Editing a nanobody against a Ferrovibrio heavy metal-associated domain

The target is a heavy metal-associated domain-containing protein from Ferrovibrio, or possibly one domain of it: MYVLSIEGMTCEACKRAISTAIGLAAPGIPFEVDLARNQVRFNALPTTAQATVRNAIRDAGYGILETGSR

The starting binder is a nanobody, numbered sequentially along its chain: QVQLVESGGGLVQAGGSLRLSCAASGYTSSFEGNGWFRQAPGKEREGVAAMDADGSIKLYADSVKGRFTISRDKGKNTVYLQMDSLKPEDTATYYCAAWFTSDSGELEWQWGQGTQVTVSS

Predicted complex (target, then binder):
Amino acid sequence: MYVLSIEGMTCEACKRAISTAIGLAAPGIPFEVDLARNQVRFNALPTTAQATVRNAIRDAGYGILETGSR
Amino acid sequence: QVQLVESGGGLVQAGGSLRLSCAASGYTSSFEGNGWFRQAPGKEREGVAAMDADGSIKLYADSVKGRFTISRDKGKNTVYLQMDSLKPEDTATYYCAAWFTSDSGELEWQWGQGTQVTVSS
């Protein structure tokens, strides 16, 4: 399980933009975009794809809060 | 079950154009987006273009930006990739993909079988 907490994902358009960015960056990798929890979740994300996915989200204009307390 | 069928691939000279088509059947209301991907021998599959379900968001790889255009005919469930100013480096198998929300809320992928694009110098 690989979980990213997303800053700025406040609306359905934001969710679509993030989903489209991840879709382009991480072909074939299942994921979930949870607007209510402000999260993107992967059951399995290869280590080689993690930076690519994070960069795609940032390039779309959203922050990632990875240094979480949990 | 959604099925995707690509067509339009072939051999073209550098500087030429091709239009790839991806016909889909069995789309449901859970449809979330489309993309085009490519893979050359010995290389990893890479994203070329992606579009959300509404067509309002379109993204391209830097290597094809300005040359390739993704579009969709909503009435025919067909996604297109217009490829202009083709280069030998664009030679690859091109795959259409779609992603859908499953009952669990996870976005899952469906892939076509691929169509070959060969660009000769």

All structures and outcomes here are computed predictions, and none has been tested by experiment.

The mutant p.Ser56Asp/p.Ile57Thr/p.Leu107Ile, within the nanobody's binding region, has a neutral predicted influence on binding. In CDR2, Asp56 gives up serine's faint contact with target Arg16, and the smaller Thr57 leaves Arg16 but still rests on helix residues Ala17 and Thr20. In CDR3, Ile107 keeps leucine's packing and backbone hydrogen bond with target Phe31, though binder Glu106 slips off that residue. The starting design remains the parent, the best design so far.

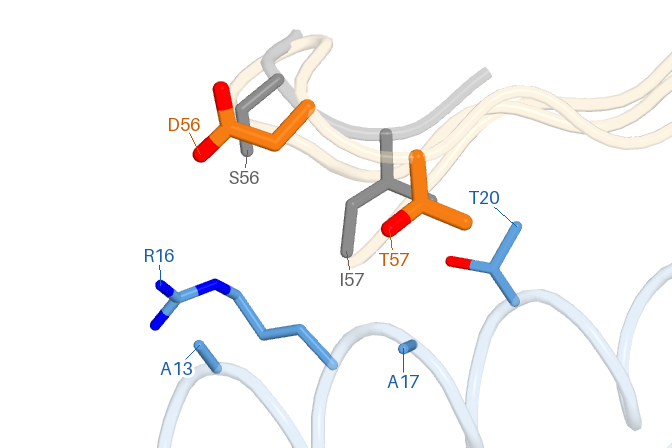
p.Ile57Thr and p.Ser56Asp beside target Ala13, Arg16, Ala17 and Thr20, with old side chains gray, new ones orange and target residues blue. Each close-up shows one of several predicted models, with close polar atoms joined by dashes; a bond that most other predictions lack is treated as absent in the text.

What p.Asp52Tyr/p.Ile57Phe is expected to do to binding is weaken it. CDR2 Asp52 forms a salt bridge with target Arg16, whereas the uncharged tyrosine only lies against it. Phe57 keeps Ala17 and Thr20 but loses Arg16. The missing charge pair is a plausible cause, though the edits are not separated. Both are dropped.

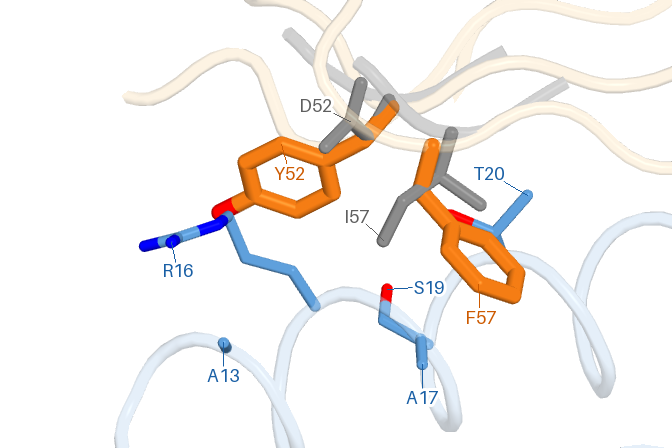
p.Ile57Phe and p.Asp52Tyr with target Arg16, Ala17, Ser19 and Thr20.

The p.Trp99Phe mutant's modelled grip on the target is looser than the parent's. This CDR3 tryptophan lies on target Gly23, while phenylalanine only grazes Ser19 and Thr20. Binder Trp109 also loses its hydrogen bond to the target's Ile29 backbone, and binder Glu106 leaves Phe31. The cost may come from unsettling these neighbors with nothing gained in return. The parent stays.

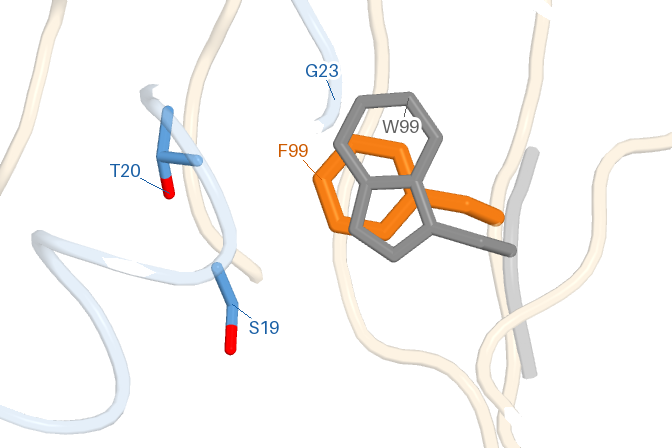
p.Trp99Phe with target Ser19, Thr20 and Gly23.

With p.Glu106Ile, the predicted complex seems more tightly bound. The CDR3 glutamate touches target Pro30 and Phe31 and hydrogen-bonds to Asn43, while isoleucine keeps only Pro30. A nonpolar side chain may suit the proline ring better than a carboxylate, which is costly to strip of water. This mutant becomes the parent.

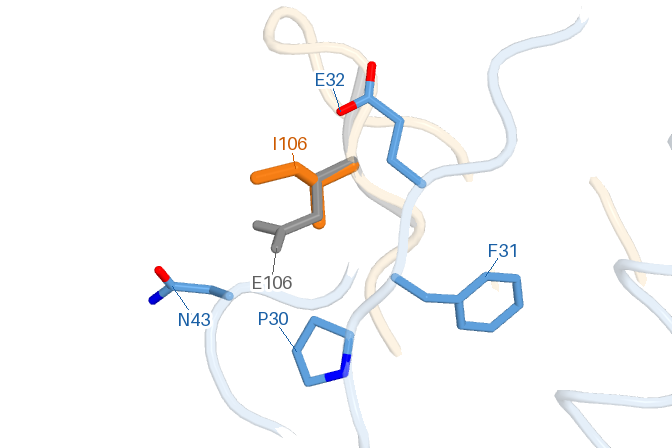
p.Glu106Ile with target Pro30, Phe31, Glu32 and Asn43.

When p.Trp109Leu is introduced into the parent, computed binding declines. CDR3 Trp109 spans target Gly23 and the stretch from Ala26 to Ile29, donating a hydrogen bond to the Ile29 backbone. Leucine reaches only Pro27 and Gly28, and its side chain has no donor. Framework Phe37 and Trp111 also lose contact with target Gly23 and Gly28, respectively. The broad ring probably provides coverage that goes unreplaced here, and it is retained.

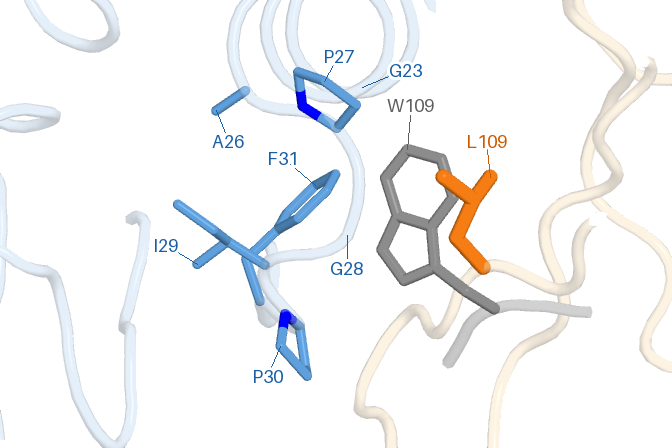
p.Trp109Leu with target Gly23 and Ala26 through Phe31.

The CDR2 edit p.Ala50Ser is predicted to be neutral for binding. Serine keeps alanine's contact with target Leu24 and adds a hydrogen bond to the Thr20 backbone. Meanwhile binder Asp52 no longer packs against Arg16, and Asp54 loses its salt bridge to it. Gain and loss may cancel, and the parent is unchanged.

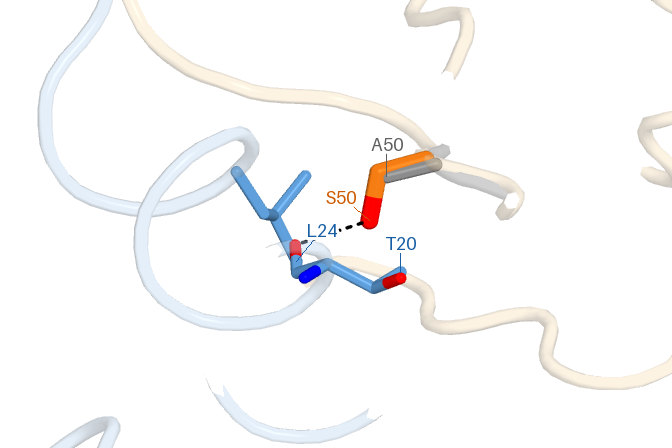
p.Ala50Ser with target Thr20 and Leu24.

What p.Leu107Phe does to predicted binding is leave it about as is. The larger ring extends from target Phe31 to Ser19 and Val33, and the backbone hydrogen bond with Phe31 survives. This strand-side position appears to accept extra hydrophobic bulk without rewarding it, so leucine stays.

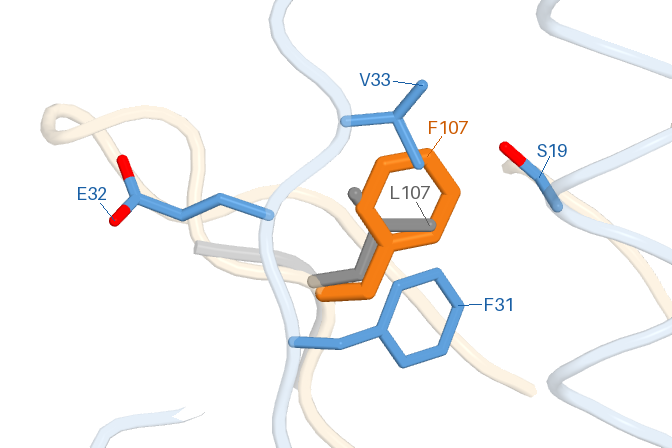
p.Leu107Phe with target Ser19, Phe31, Glu32 and Val33.

The p.Gly105Trp/p.Trp109Gln mutant's computed grip is no tighter or looser than before. Where CDR3 Gly105 hardly meets the target, tryptophan covers Pro30 to Glu32 and Arg41 to Asn43. Gln109, however, holds none of the old ring's contacts. The loop rearranges: binder Ser104 hydrogen-bonds to target Glu32, and the backbone bond with Phe31 passes from binder Leu107 to Ile106. The new patch may offset the abandoned one. Neither edit is kept.

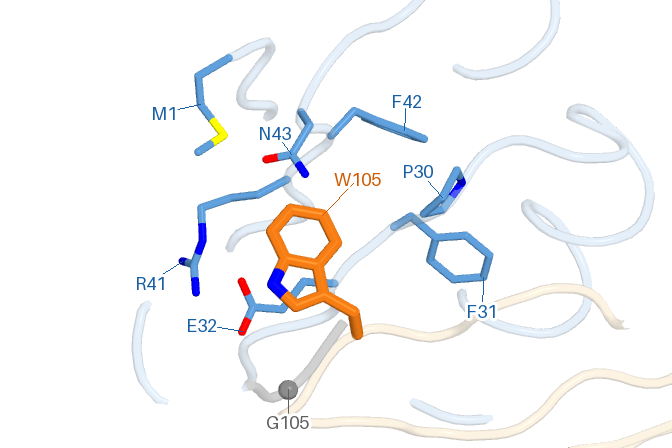
p.Gly105Trp with target Pro30 through Glu32 and Arg41 through Asn43.

With p.Ala53Asp/p.Thr101Ser, the modelled complex seems more tightly bound. CDR2 Asp53 just reaches target Arg16, which alanine does not, and CDR3 position 101 has no stable contact before or after. Binder Trp99 gains target Phe31, while Asp54 loses its salt bridge to Arg16. More negative charge near the arginine could help, but the contacts do not clearly explain the gain or assign it to either edit. Both enter the parent.

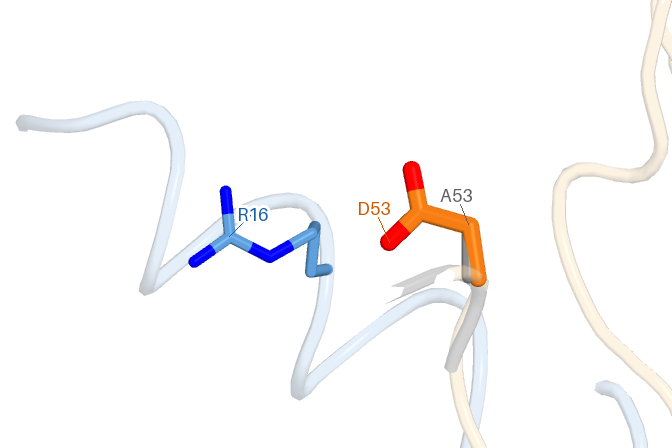
p.Ala53Asp with target Arg16.

When p.Gly105Asn goes into this parent, predicted binding holds steady. Asparagine lies against Glu32 on the target's strand and hydrogen-bonds to it, where glycine only brushes it. The bond may be worth little more than the bonds to water it replaces. Glycine stays.

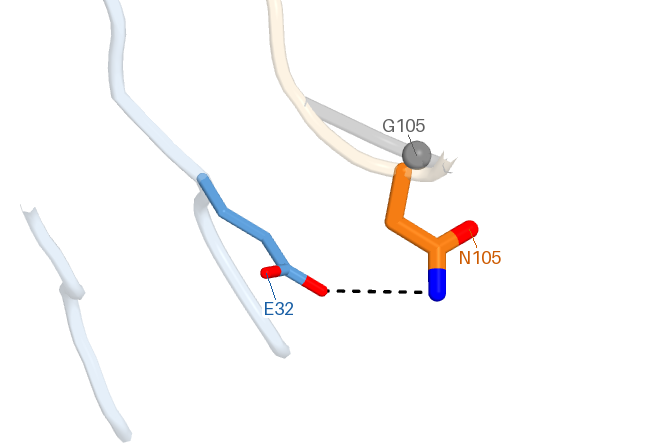
p.Gly105Asn with target Glu32.

The pair p.Asp52Gly/p.Trp109Arg strongly disfavors binding in the prediction. The edits remove the carboxylate paired with target Arg16 and put a positive charge in place of the ring covering the largely nonpolar Gly23 to Ile29 stretch. The mutant cannot be placed reliably on the target, so its contacts are unknown. Disturbing both sites at once may be too much, and the parent stands.

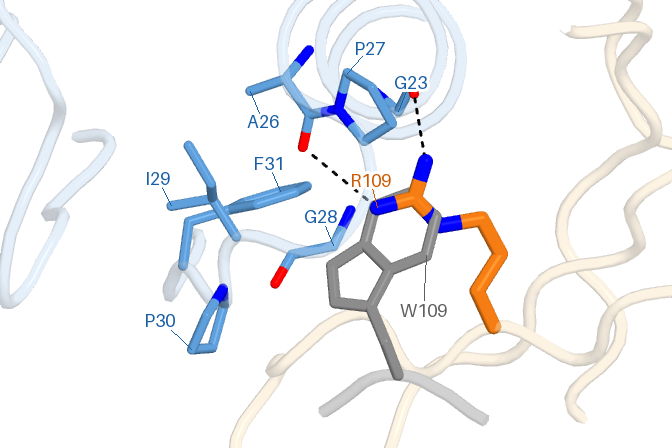
p.Trp109Arg with target Gly23 and Ala26 through Phe31.

What p.Trp99Leu is expected to do to binding is leave it much the same. Leucine gives up target Gly23 and Phe31 and only skims Ser19. Binder Trp109 leaves Ala26 and Pro27 but hydrogen-bonds to the Gly23 backbone, and binder Glu108 settles on Pro30. These new contacts, which phenylalanine at 99 does not bring, may make up the loss. The edit is not adopted.

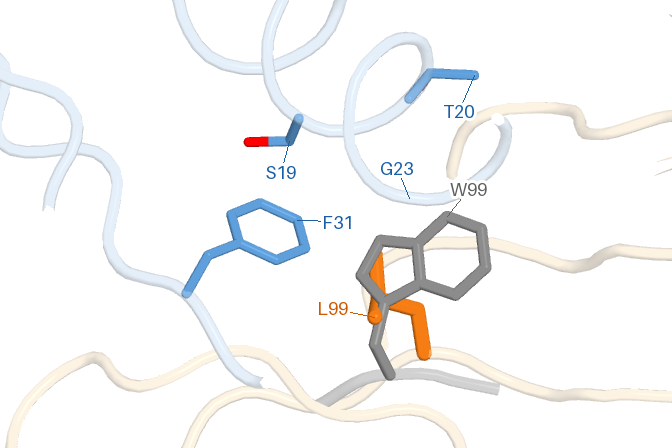
p.Trp99Leu with target Ser19, Thr20, Gly23 and Phe31.

The p.Leu59Tyr mutant's predicted hold on the target matches the parent's. Both side chains at this CDR2 position rest on helix residues Thr20 and Ala21. The ring seems to supply the same nonpolar cover as leucine and nothing more, so leucine remains.

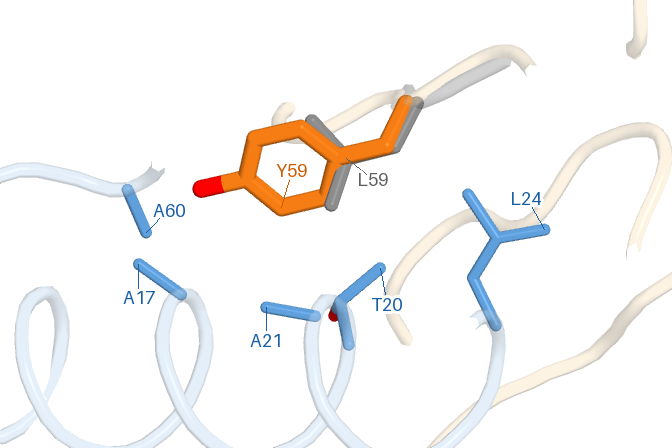
p.Leu59Tyr with target Ala17, Thr20, Ala21 and Leu24.

With p.Gly105Arg/p.Leu107Phe/p.Glu108His, the computed complex seems more loosely bound. Arg105 forms salt bridges with target Glu32 and Asp34 and a backbone hydrogen bond with Val33, but also approaches the like-charged Arg41. Phe107 adds Lys15, Ser19 and Val33 to its Phe31 contact, and position 108 stays clear of the target. Since p.Leu107Phe alone is neutral in an earlier parent, repulsion from Arg41 or the lost acid at 108 may be responsible. All three edits are dropped.

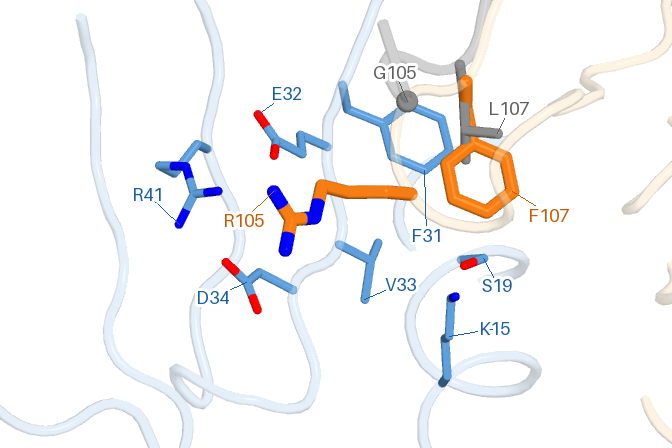
p.Leu107Phe and p.Gly105Arg with target Lys15, Ser19, Phe31 through Asp34 and Arg41.

When p.Thr28Asn/p.Glu32Arg/p.Trp99Leu is introduced into the parent, predicted binding improves. The binder's CDR1 positions 28 and 32 have no lasting target contact before or after. The interface shifts just as with p.Trp99Leu alone, with binder Trp109 bonding to the Gly23 backbone and Glu108 meeting Pro30. Because that single edit is neutral, the CDR1 edits probably contribute, alone or together with it, in a way the contacts do not explain. This mutant becomes the parent.

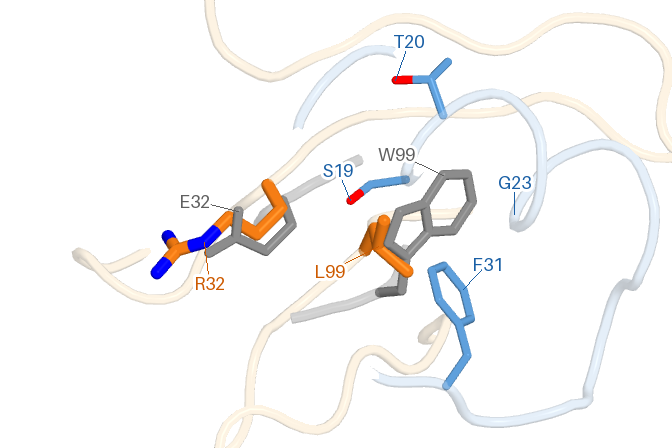
p.Trp99Leu and the binder's p.Glu32Arg with target Ser19, Thr20, Gly23 and Phe31.

The combination p.Asp53Ala/p.Leu59Asp/p.Leu107Ile is predicted to disfavor binding heavily. Ala53 loses the light touch on target Arg16. Asp59 only grazes Thr20, Ala21 and Leu24, and binder Ile57 comes off Thr20. Ile107 keeps its hold on Phe31 and adds Val33. A charge against the mostly nonpolar helix face is a likely culprit, though no mutant isolates it. The parent is kept.

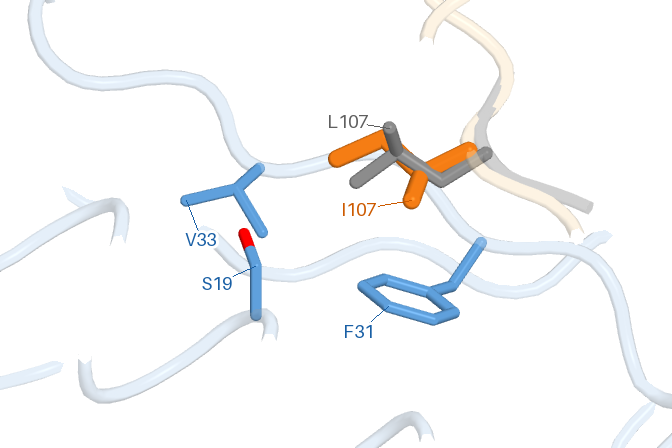
p.Leu107Ile with target Ser19, Phe31 and Val33.

What p.Leu107Gly/p.Trp109Leu does to modelled binding is weaken it greatly. Glycine removes the side chain lying on target Phe31 and may loosen the backbone pairing there, while leucine cannot supply tryptophan's side-chain hydrogen bond to Gly23. No reliable bound arrangement emerges, so these reasons are inferred from the parent, which stays.

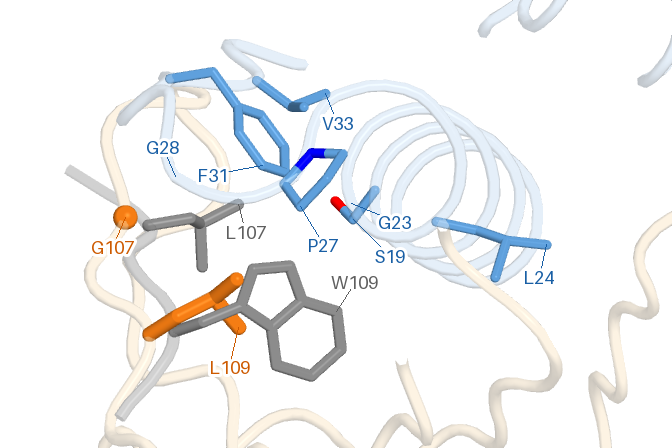
p.Trp109Leu and p.Leu107Gly, laid onto the parent's pose, with target Gly23, Pro27, Gly28 and Phe31.

The p.Ala50Gly/p.Asp52Gly mutant's expected grip is far looser than before. Gly50 hardly reaches target Leu24, Gly52 has no salt bridge to Arg16, and binder Ile57 leaves Thr20. The glycines probably strip CDR2 of both packing and charge pairing along the helix, and may make it more flexible. Neither is kept.

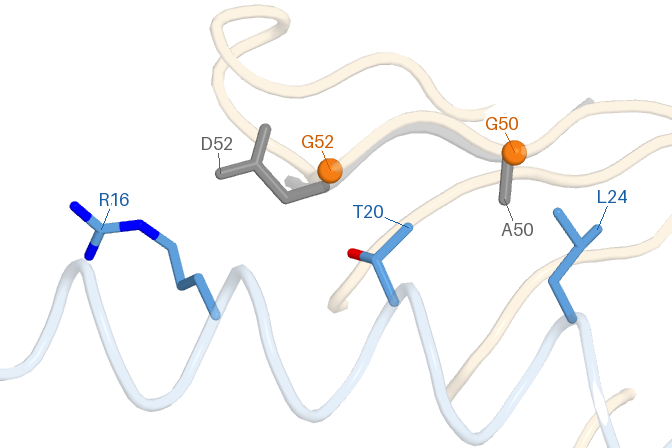
p.Ala50Gly and p.Asp52Gly with target Arg16, Thr20 and Leu24.

With p.Asp54Gln/p.Ser56Gln/p.Ile106Met, the predicted complex seems just as tightly bound. The parent's Asp54 again has a salt bridge to target Arg16, which Gln54 trades for simple packing, while Gln56 adds a hydrogen bond to the arginine. Met106 reaches beyond Pro30 to Phe31 and Glu32. These additions may balance the lost charge pair, and the parent is unchanged.

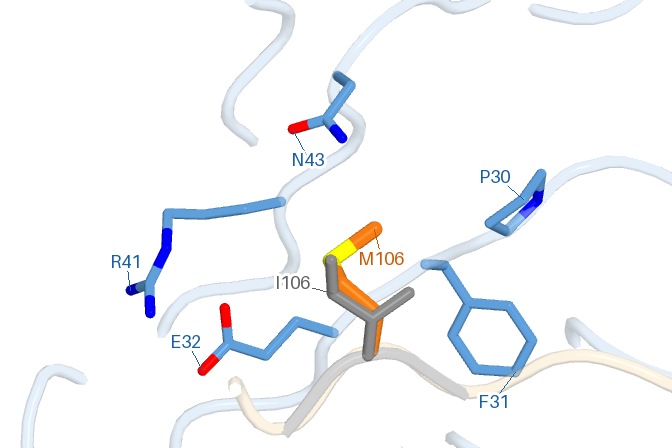
p.Ile106Met with target Pro30, Phe31, Glu32, Arg41 and Asn43.

The best design overall carries p.Thr28Asn/p.Glu32Arg/p.Ala53Asp/p.Trp99Leu/p.Thr101Ser/p.Glu106Ile. It is predicted to bind far better than the starting nanobody, with a confidently modelled interface.

Its sequence is: QVQLVESGGGLVQAGGSLRLSCAASGYNSSFRGNGWFRQAPGKEREGVAAMDDDGSIKLYADSVKGRFTISRDKGKNTVYLQMDSLKPEDTATYYCAALFSSDSGILEWQWGQGTQVTVSS

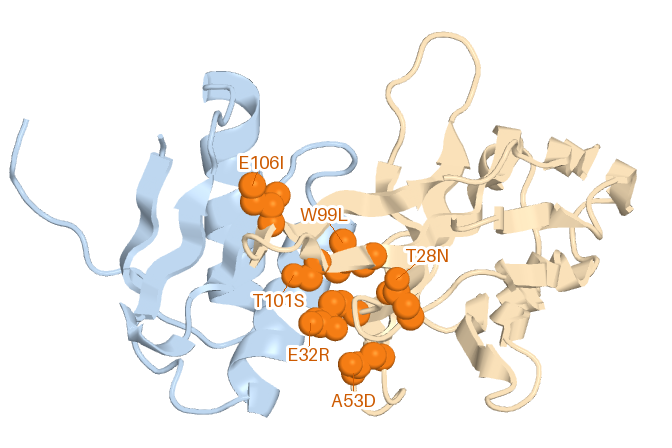
The whole final complex, with the target pale blue, the binder pale orange and side chains that differ from the start as orange spheres.

Along the target's helix, the predictions favor acidic CDR2 residues around Arg16. Every mutant that loses binder Asp52 fares worse, though always with a second edit, whereas Asp54 appears replaceable. The rest of that face, from Ala17 to Leu24, suits a small side chain at binder position 50 and nonpolar cover from 57 and 59. Framework Phe37 and Trp111 meet target Pro27, with Phe37 also on Leu24.

In CDR3, the predictions favor isoleucine over glutamate at 106, against target Pro30, and a hydrophobic residue at 107 that lies on Phe31 and pairs with its backbone. They also favor tryptophan at 109, for packing and a hydrogen bond to the target's backbone near Gly23. Its replacement is tolerated only alongside a new tryptophan at 105. Position 99 accepts tryptophan or leucine.

The changes to avoid are phenylalanine at 99, leucine at 109 and, on the evidence of combined edits, glycine at 50, 52 or 107, aspartate at 59, and arginine at 105 or 109. Extra bulk or an added hydrogen bond does not by itself improve predicted binding to this target.